Swaps in a nanobody against a GIY-YIG domain-containing protein

The target is a GIY-YIG domain-containing protein from Sphingobacterium, and its sequence is: MKHSVYIITDSNRAYLEVGYCTDITNRLHEIKNSATILFGKATKLSNIVYIANFQTQNEAKQRQQELQQFTRMQRERIIRMKNPNWLNLVPLTSPIETKKVVVYA

The starting binder, a nanobody numbered straight along its chain, is: QVQLQESGGGLVQAGGSLRLSCAASGSISSSNLMGWYRQAPGKQRELVAVIYGDRSNYADSVKGRFTISRDNAKNTVYLQMDSLRPEDTAVYYCNANIVTGSGDDYWGQGTQVTVSS

Co-folded model of the target and the binder:
């Protein structure tokens, strides 16, 4: 079982939220659904900009608590260490390369 | 412990193509986050492409020209680089985000890509 601590953000980088999960894909689906519900003012937390995986829940929870105490600047610093251009590390939909289909009429 | 070895770099004319390989000498999980970085002279290292399982993403500067893929049977990640430009000139590094409880990750030594105008 993979224990993950992540930082998720919106497209404008207004929010940097720390979370924990054992299945990042399922967690992203849950977050997407929750953001759609909030008062018609959806802040779409959709981009994973940091992720760290641990062997045990205790290790992951300790890291989660540590990151939750970080200031915004500290969170940005750890993101830039491995993701300096703030790429979404875990997209929900993969680009699908489709071959051109030739249809004869 | 995992060791990474990049290969496939070289000198190519603008508009050309190269395919980089990143071979891992140890076991890597298909659920590991793998990535390609690059660093041009005098510039900061940037993240070019990532792959997690069968999902991938790219920096805007290379989207549509570069393709990351993986072959789990060979423990190898590839970066297909098409329509190369002089600004793609850099040392390219492979990275594996393998967590061992300390948060360590693994880097290769890099492979030089030079695109002449």
């Amino acid at each position: 079982m993979k224990h993950s601590v992540y930082i998720i953000t919106d497209s404008n980088r207004a929010y940097l939220e720390v979370g924990y999960c054992t299945d990042i894909t399922n967690r992203l689906h849950e977050i997407k659904n929750s953001a759609t519900i909030l008062f018609g003012k959806a802040t779409k937390l959709s981009n994973i900009v940091y992720i760290a995986n641990f062997q045990t829940q205790n290790e992951a929870k300790q890291r989660q608590q540590e990151l939750q105490q970080f200031t915004r600047m500290q969170r940005e610093r750890i993101i830039r260490m491995k993701n300096p251009n703030w790429l979404n590390l875990v997209p929900l939909t993969s680009p699908i390369e489709t071959k051109k289909v030739v249809v004869y009429a | 412990q995992v060791q990474l070895q990049e290969s496939g770099g070289g000198l190519v004319q603008a508009g050309g193509s190269l395919r980089l390989s990143c071979a891992a000498s140890g076991s890597i999980s298909s659920s590991n986050l793998m990535g390609w970085y690059r660093q041009a002279p005098g510039k900061q290292r940037e993240l070019v492409a990532v792959i997690y399982g069968d999902r991938s993403n790219y920096a805007d500067s290379v989207k549509g020209r570069f393709t990351i893929s993986r072959d789990n049977a060979k423990n190898t990640v590839y970066l297909q680089m098409d329509s190369l430009r002089p600004e793609d000139t850099a040392v390219y590094y492979c990275n594996a985000n393998i967590v061992t409880g300390s948060g360590d990750d693994y880097w290769g030594q890099g492979t030089q890509v030079t695109v002449s105008s």

Every structure and every binding effect described here was computed, and none has been measured in a laboratory.

What happens when N97→F puts a large aromatic ring in the binder's CDR3? In the starting design, N97 makes only a light contact with the target's I51.

Predicted binding is reduced, so the starting design remains the current lead. F97 lightly touches the target's N53 and K82, and the binder's nearby N95 gains an H-bond to K82. These contacts don't account for the loss.

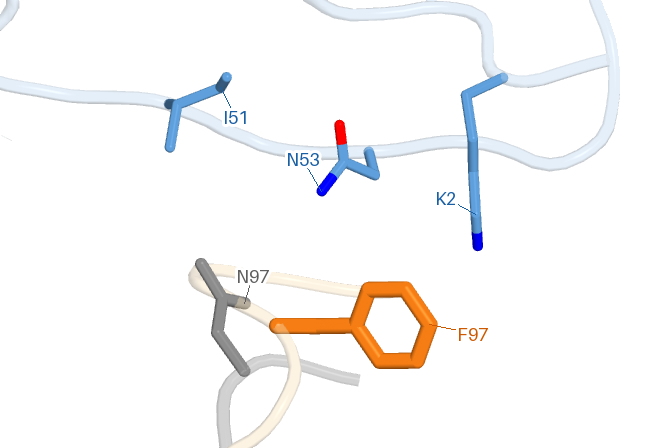
N97→F with the target's K2, I51 and N53; the old side chain is gray, the new one orange and the target's residues blue. Dashes in these pictures mark polar contacts in a single prediction; the text goes by what most predictions agree on, which may be fewer bonds.

Next consider L33→F in CDR1. L33 packs against the target's L89, so the swap trades one hydrophobic side chain for a larger, aromatic one. Does the extra size help?

This mutant is expected to be a weaker binder, and L33 stays. F33 still packs on L89 and adds V90, but the binder's R55, over in CDR2, loses its H-bond to the target's T25. The bulkier ring may fit less easily here, at a cost to its surroundings.

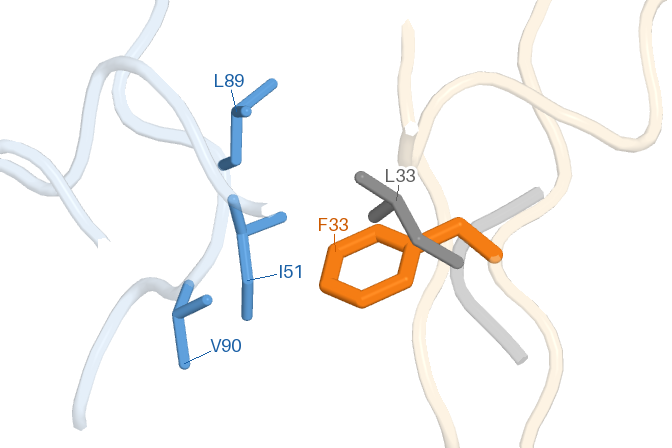
L33→F with the target's I51, L89 and V90.

Two swaps now come together: N32→L in CDR1 and G101→E in CDR3. N32 lightly touches the target's K2, and G101 brushes F54. Can a greasy residue at one site and a negative charge at the other do more?

Computed binding goes down, and neither swap is kept. E101 does form a salt bridge with the target's R63, as opposite charges can. However, L32 has no steady contact with the target, and R55 again loses its H-bond to T25. The new salt bridge evidently doesn't make up for the rest, though the pair can't be untangled.

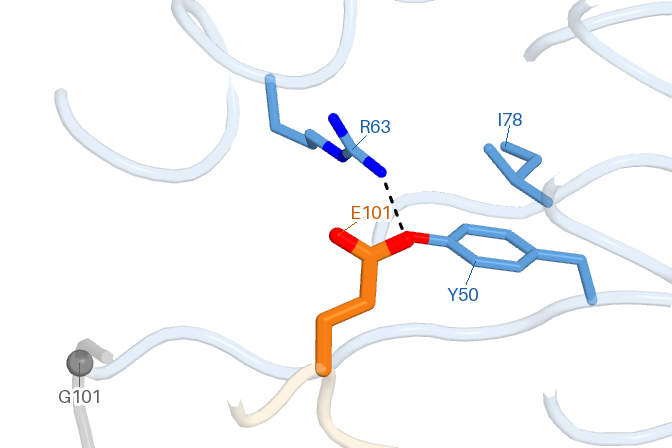
G101→E with the target's Y50, R63 and I78, the old binder laid onto the new pose.

What does V99→S do in CDR3? V99 packs on the target's F54, and serine is smaller and more polar.

Predicted affinity increases, and S99 is carried forward into the current lead. The packing on F54 gives way to an H-bond from the binder's own backbone at position 99 to the target's K82. Since the serine side chain doesn't make that bond, its small size may be what matters.

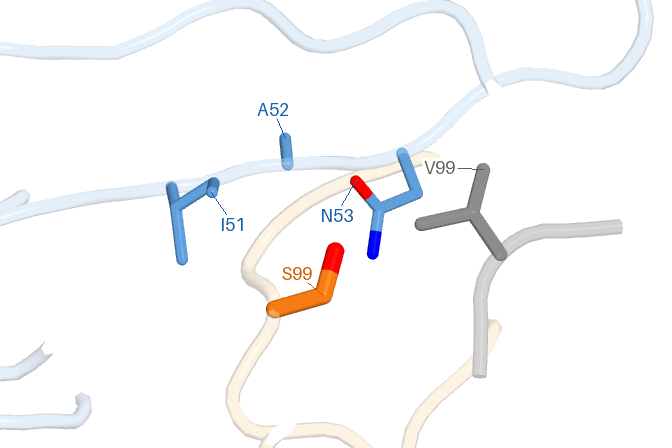
V99→S with the target's I51, A52 and N53, the old binder laid onto the new pose.

Suppose the current lead takes Y52→K in CDR2 and D105→Y in CDR3. Y52 packs on the target's I24 and V90, while D105 forms a salt bridge with K82. What should this double mutant do?

Predicted binding is sharply reduced, and both swaps are dropped. The model can't place this mutant on the target with any confidence, so there are no new contacts to read. A likely reason is that lysine brings charge to a hydrophobic spot while the other swap removes the negative partner of K82. The shares of blame remain unknown.

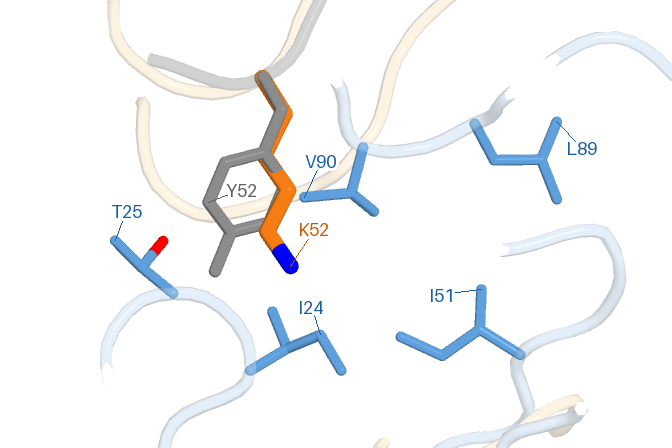
Y52→K with the target's I24, T25, I51, L89 and V90, the mutant laid onto the earlier design's pose.

Y52→K returns, this time with G101→S in CDR3. Y52 still packs on I24 and V90, and G101 grazes the target's Y50, A52 and F54. Does the different companion change the result?

This mutant is expected to be a much weaker binder, and the current lead stands. Once more the model offers no reliable placement. Lysine's charge beside I24 and V90 is the shared feature of the two mutants and a plausible cause, but neither tests it alone.

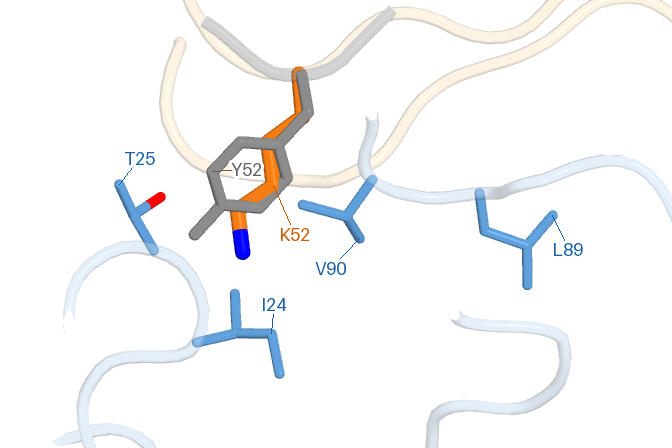
Y52→K with the target's I24, T25, L89 and V90, the mutant laid onto the earlier design's pose.

What if D105→P is made by itself? D105, in CDR3, holds a salt bridge with the target's K82, and proline is uncharged and rigid.

Computed binding goes down by a wide margin, and D105 is retained. No dependable bound pose emerges. Losing the negative charge that faces K82 probably matters, although proline's stiffness could also disturb the loop.

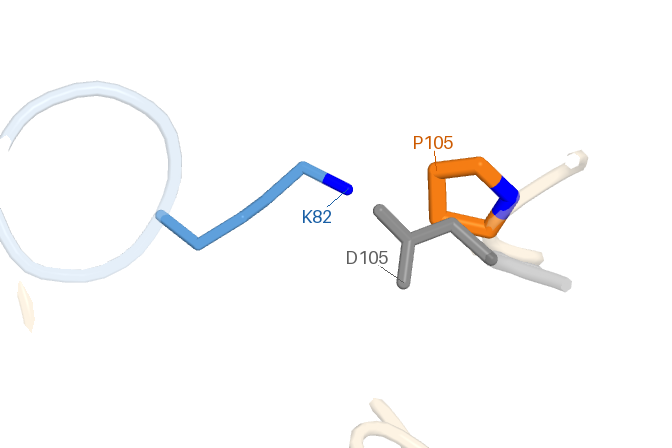
D105→P with the target's K82, the mutant laid onto the earlier design's pose.

In CDR2, Y52→W now pairs with R55→N. Y52 packs on I24 and V90. R55 H-bonds to T25 and to the backbone of P91, and packs on P91, L92 and T93. Can a larger ring at 52 offset a shorter side chain at 55?

Predicted affinity decreases, and both original residues stay. W52 keeps I24 and V90 and adds I51, but N55 only grazes P91 and T93. The shorter asparagine probably can't replace arginine's reach, though the tryptophan may also contribute to the loss.

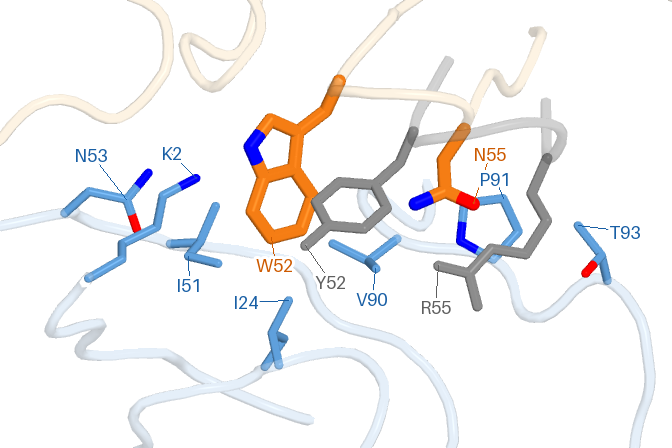
Y52→W and R55→N with the target's K2, I24, I51, N53, V90, P91 and T93.

How does N57→L fare in CDR2? N57 packs on the target's L87 and P91, and its side chain H-bonds to the backbone of N88.

The leucine mutant is expected to be a far weaker binder, so N57 remains. The model finds no pose it can trust. Leucine is hydrophobic enough to suit L87 and P91, but its side chain can't H-bond, which may be the critical loss.

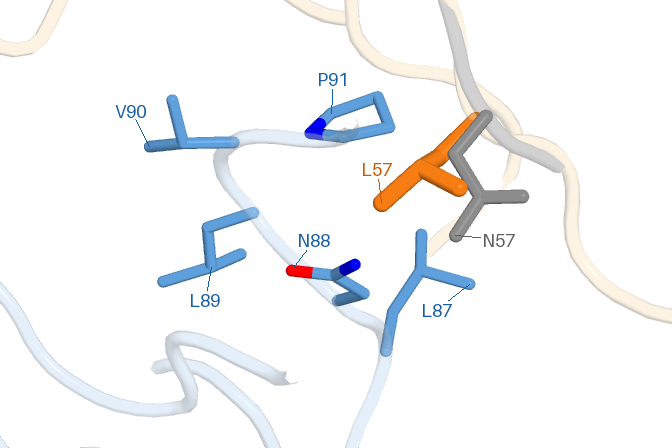
N57→L with the target's L87, N88, L89, V90 and P91, the mutant laid onto the earlier design's pose.

If a polar side chain is useful at that position, would N57→R serve? The residue being replaced has the same contacts: packing on L87 and P91, and an H-bond to the backbone of N88.

Again predicted binding is greatly reduced, and N57 is kept. No credible complex is found. Arginine can H-bond, so that ability alone seems insufficient; its length and charge may be poorly suited to a place beside L87 and P91.

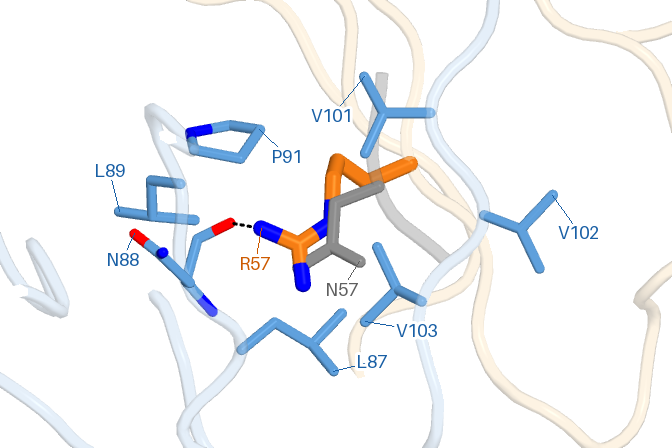
N57→R with the target's L87, N88, L89, P91, V101, V102 and V103.

Now L33→I in CDR1 joins S99→A in CDR3. L33 packs on L89, and the backbone of S99 H-bonds to K82. What do these two modest changes achieve together?

Predicted binding is improved, and both swaps enter the current lead. I33 lightly touches I51, L89 and V90. A99 packs on I51, and its backbone H-bonds to the backbone of the target's N53. Small, nonpolar alanine plausibly suits I51, but the gain can't be assigned to either swap.

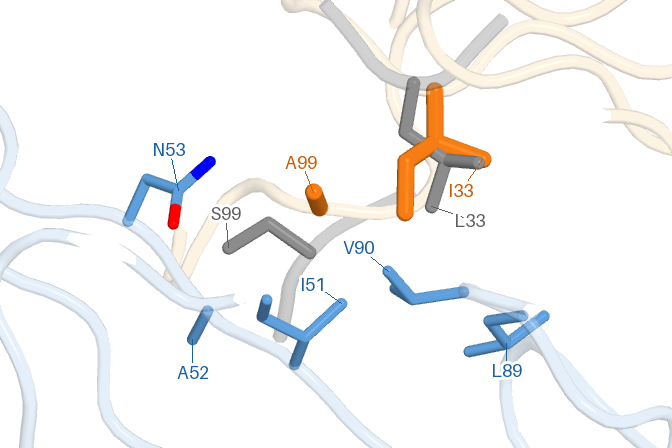
S99→A and L33→I with the target's I51, A52, N53, L89 and V90.

Position 52 comes up again with Y52→I. The tyrosine packs on I24 and V90; isoleucine is smaller and has no ring. Is that a loss or a gain?

Computed binding goes up, and I52 joins the current lead. I52 packs on V90 alone, and the binder's framework residue Y37 no longer packs on K82. Contact count therefore doesn't explain the gain; a compact, purely hydrophobic side chain may simply suit V90 better.

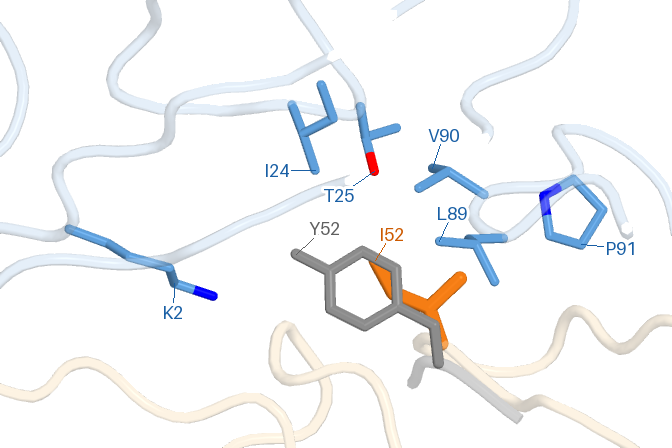
Y52→I with the target's K2, I24, T25, L89, V90 and P91.

Does N97→F behave differently now that the binder has changed at 33, 52 and 99? In the current lead, N97 makes a light contact with K82.

Predicted affinity decreases, this time by a large amount, and N97 stays. The model reaches no convincing pose. The large aromatic ring may be hard to accommodate in this part of CDR3, but the light contact N97 makes doesn't show why the effect is so big.

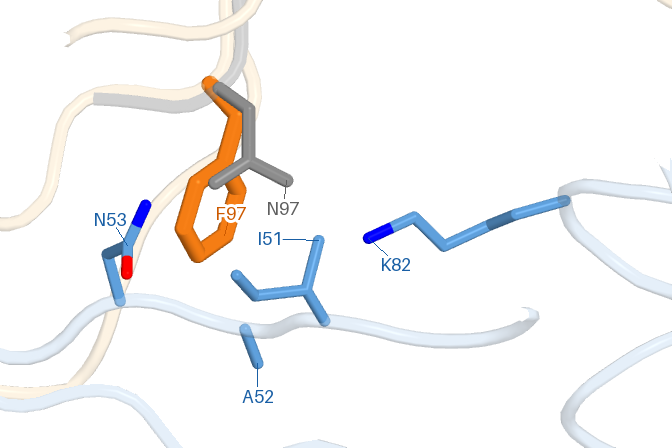
N97→F with the target's I51, A52, N53 and K82, the mutant laid onto the earlier design's pose.

G101→R gives CDR3 a long, positively charged side chain where glycine merely grazes F54. Can it find a partner?

Predicted binding is essentially unchanged, so the current lead keeps G101. R101 does find a partner: it packs on the target's E59 and forms a salt bridge with it, as their opposite charges allow. Meanwhile the binder's V50 stops packing on L87, which may cancel the benefit.

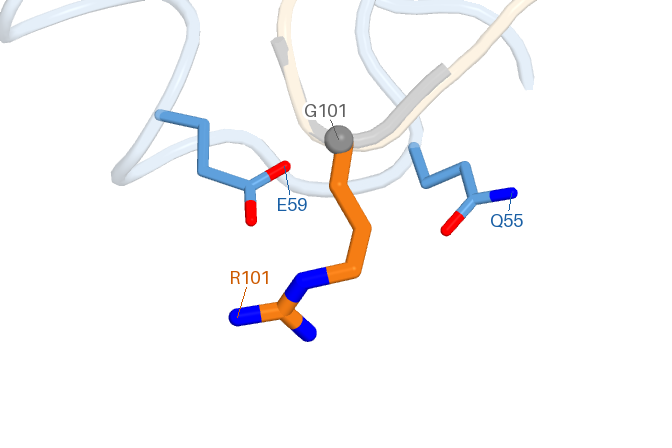
G101→R with the target's Q55 and E59.

What if G101→R is joined by D54→S in CDR2? The backbone of D54 H-bonds to the target's S94, and G101 still only brushes F54.

This mutant is expected to bind about as well as the current lead, which is left as it was. R101 again pairs with E59, while S54 keeps just a light touch on S94. One contact gained and one weakened may balance out, though the pair can't show what D54→S does alone.

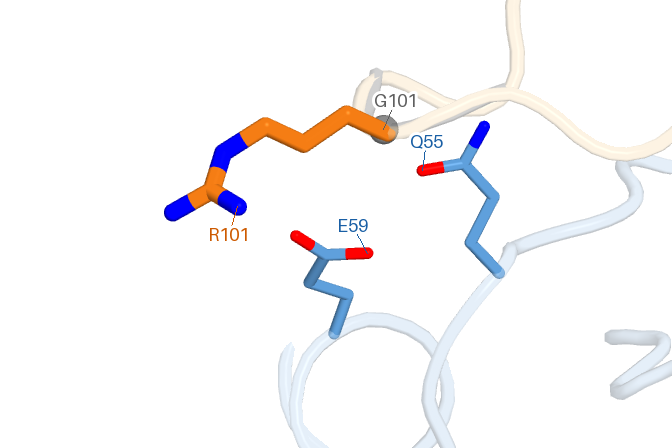
G101→R with the target's Q55 and E59.

How does D105→Y do without a companion? In the current lead, D105 only lightly touches K82.

Computed binding goes down steeply, and D105 remains. No firm placement on the target survives the swap. Tyrosine lacks aspartate's negative charge, which probably still favors K82 even where the modelled contact is slight.

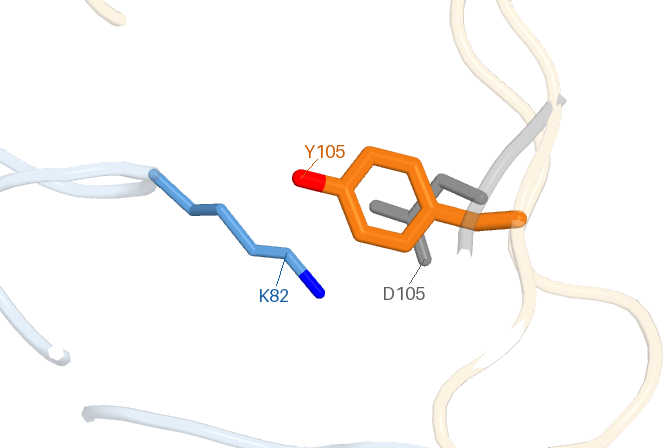
D105→Y with the target's K82, the mutant laid onto the earlier design's pose.

Finally for this set of positions, consider S31→I in CDR1 with A99→G in CDR3. S31 H-bonds to the target's K2 through both its backbone and its side chain, and A99 lightly touches N53. What follows from a greasy residue at 31 and a bare glycine at 99?

The double mutant is expected to be a weaker binder, and neither swap is adopted. I31 has no steady contact with the target. G99 and G101 form backbone-to-backbone H-bonds with N53, and N32 packs on K2, yet these gains don't compensate. Replacing polar serine beside charged K2 is a likely cause, but glycine's part is unresolved.

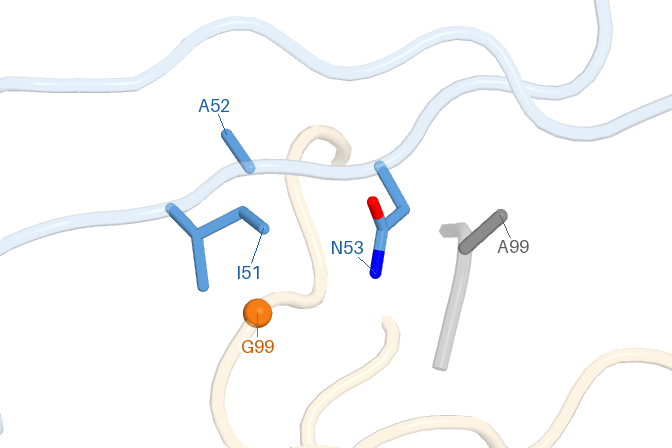
A99→G with the target's I51, A52 and N53, the old binder laid onto the new pose.

The best design overall is therefore the current lead with L33→I, Y52→I and V99→A, the last reached by way of serine. It is predicted to bind far better than the start, and its sequence is: QVQLQESGGGLVQAGGSLRLSCAASGSISSSNIMGWYRQAPGKQRELVAVIIGDRSNYADSVKGRFTISRDNAKNTVYLQMDSLRPEDTAVYYCNANIATGSGDDYWGQGTQVTVSS

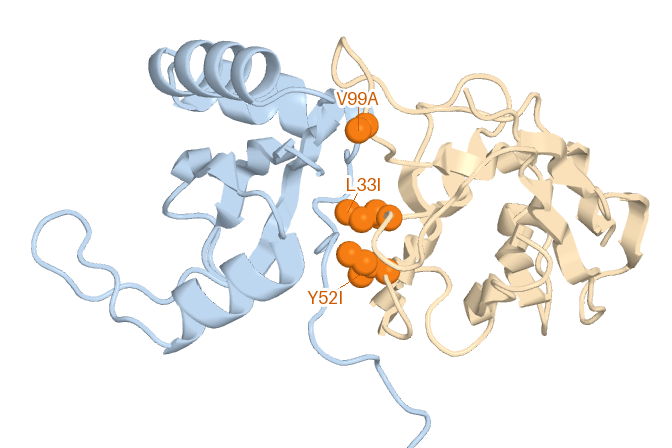
The whole final complex, with the target pale blue, the binder pale orange and the side chains that differ from the start shown as orange spheres.

What does this target want from a binder? The predictions favor a CDR2 that covers the target's largely hydrophobic stretch from L87 to P95 while still making H-bonds. Position 52 calls for a compact hydrophobic side chain facing V90; lysine accompanies a collapse in both mutants that carry it. Position 57 favors asparagine, which packs on L87 and P91 and H-bonds to the backbone of N88; neither leucine nor arginine stands in for it. R55 reaches T25 and P91 and looks worth keeping, though its only replacement was tried alongside Y52→W. V50 and L47 also pack on L87, but neither was swapped.

Elsewhere, the predictions favor a negative charge at 105, near K82, since both proline and tyrosine there cost dearly. They also favor a small residue at 99: serine helps by itself, alanine helps alongside L33→I, and glycine's effect is unclear. At 33, phenylalanine is best avoided, while isoleucine looks acceptable but was never isolated. S31 is a sensible match for K2, with similar doubt. N97 should not become phenylalanine, even though the contacts don't say why. Position 101 tolerates arginine, but its salt bridge with E59 brings no predicted gain: a new contact is not, by itself, a better binder.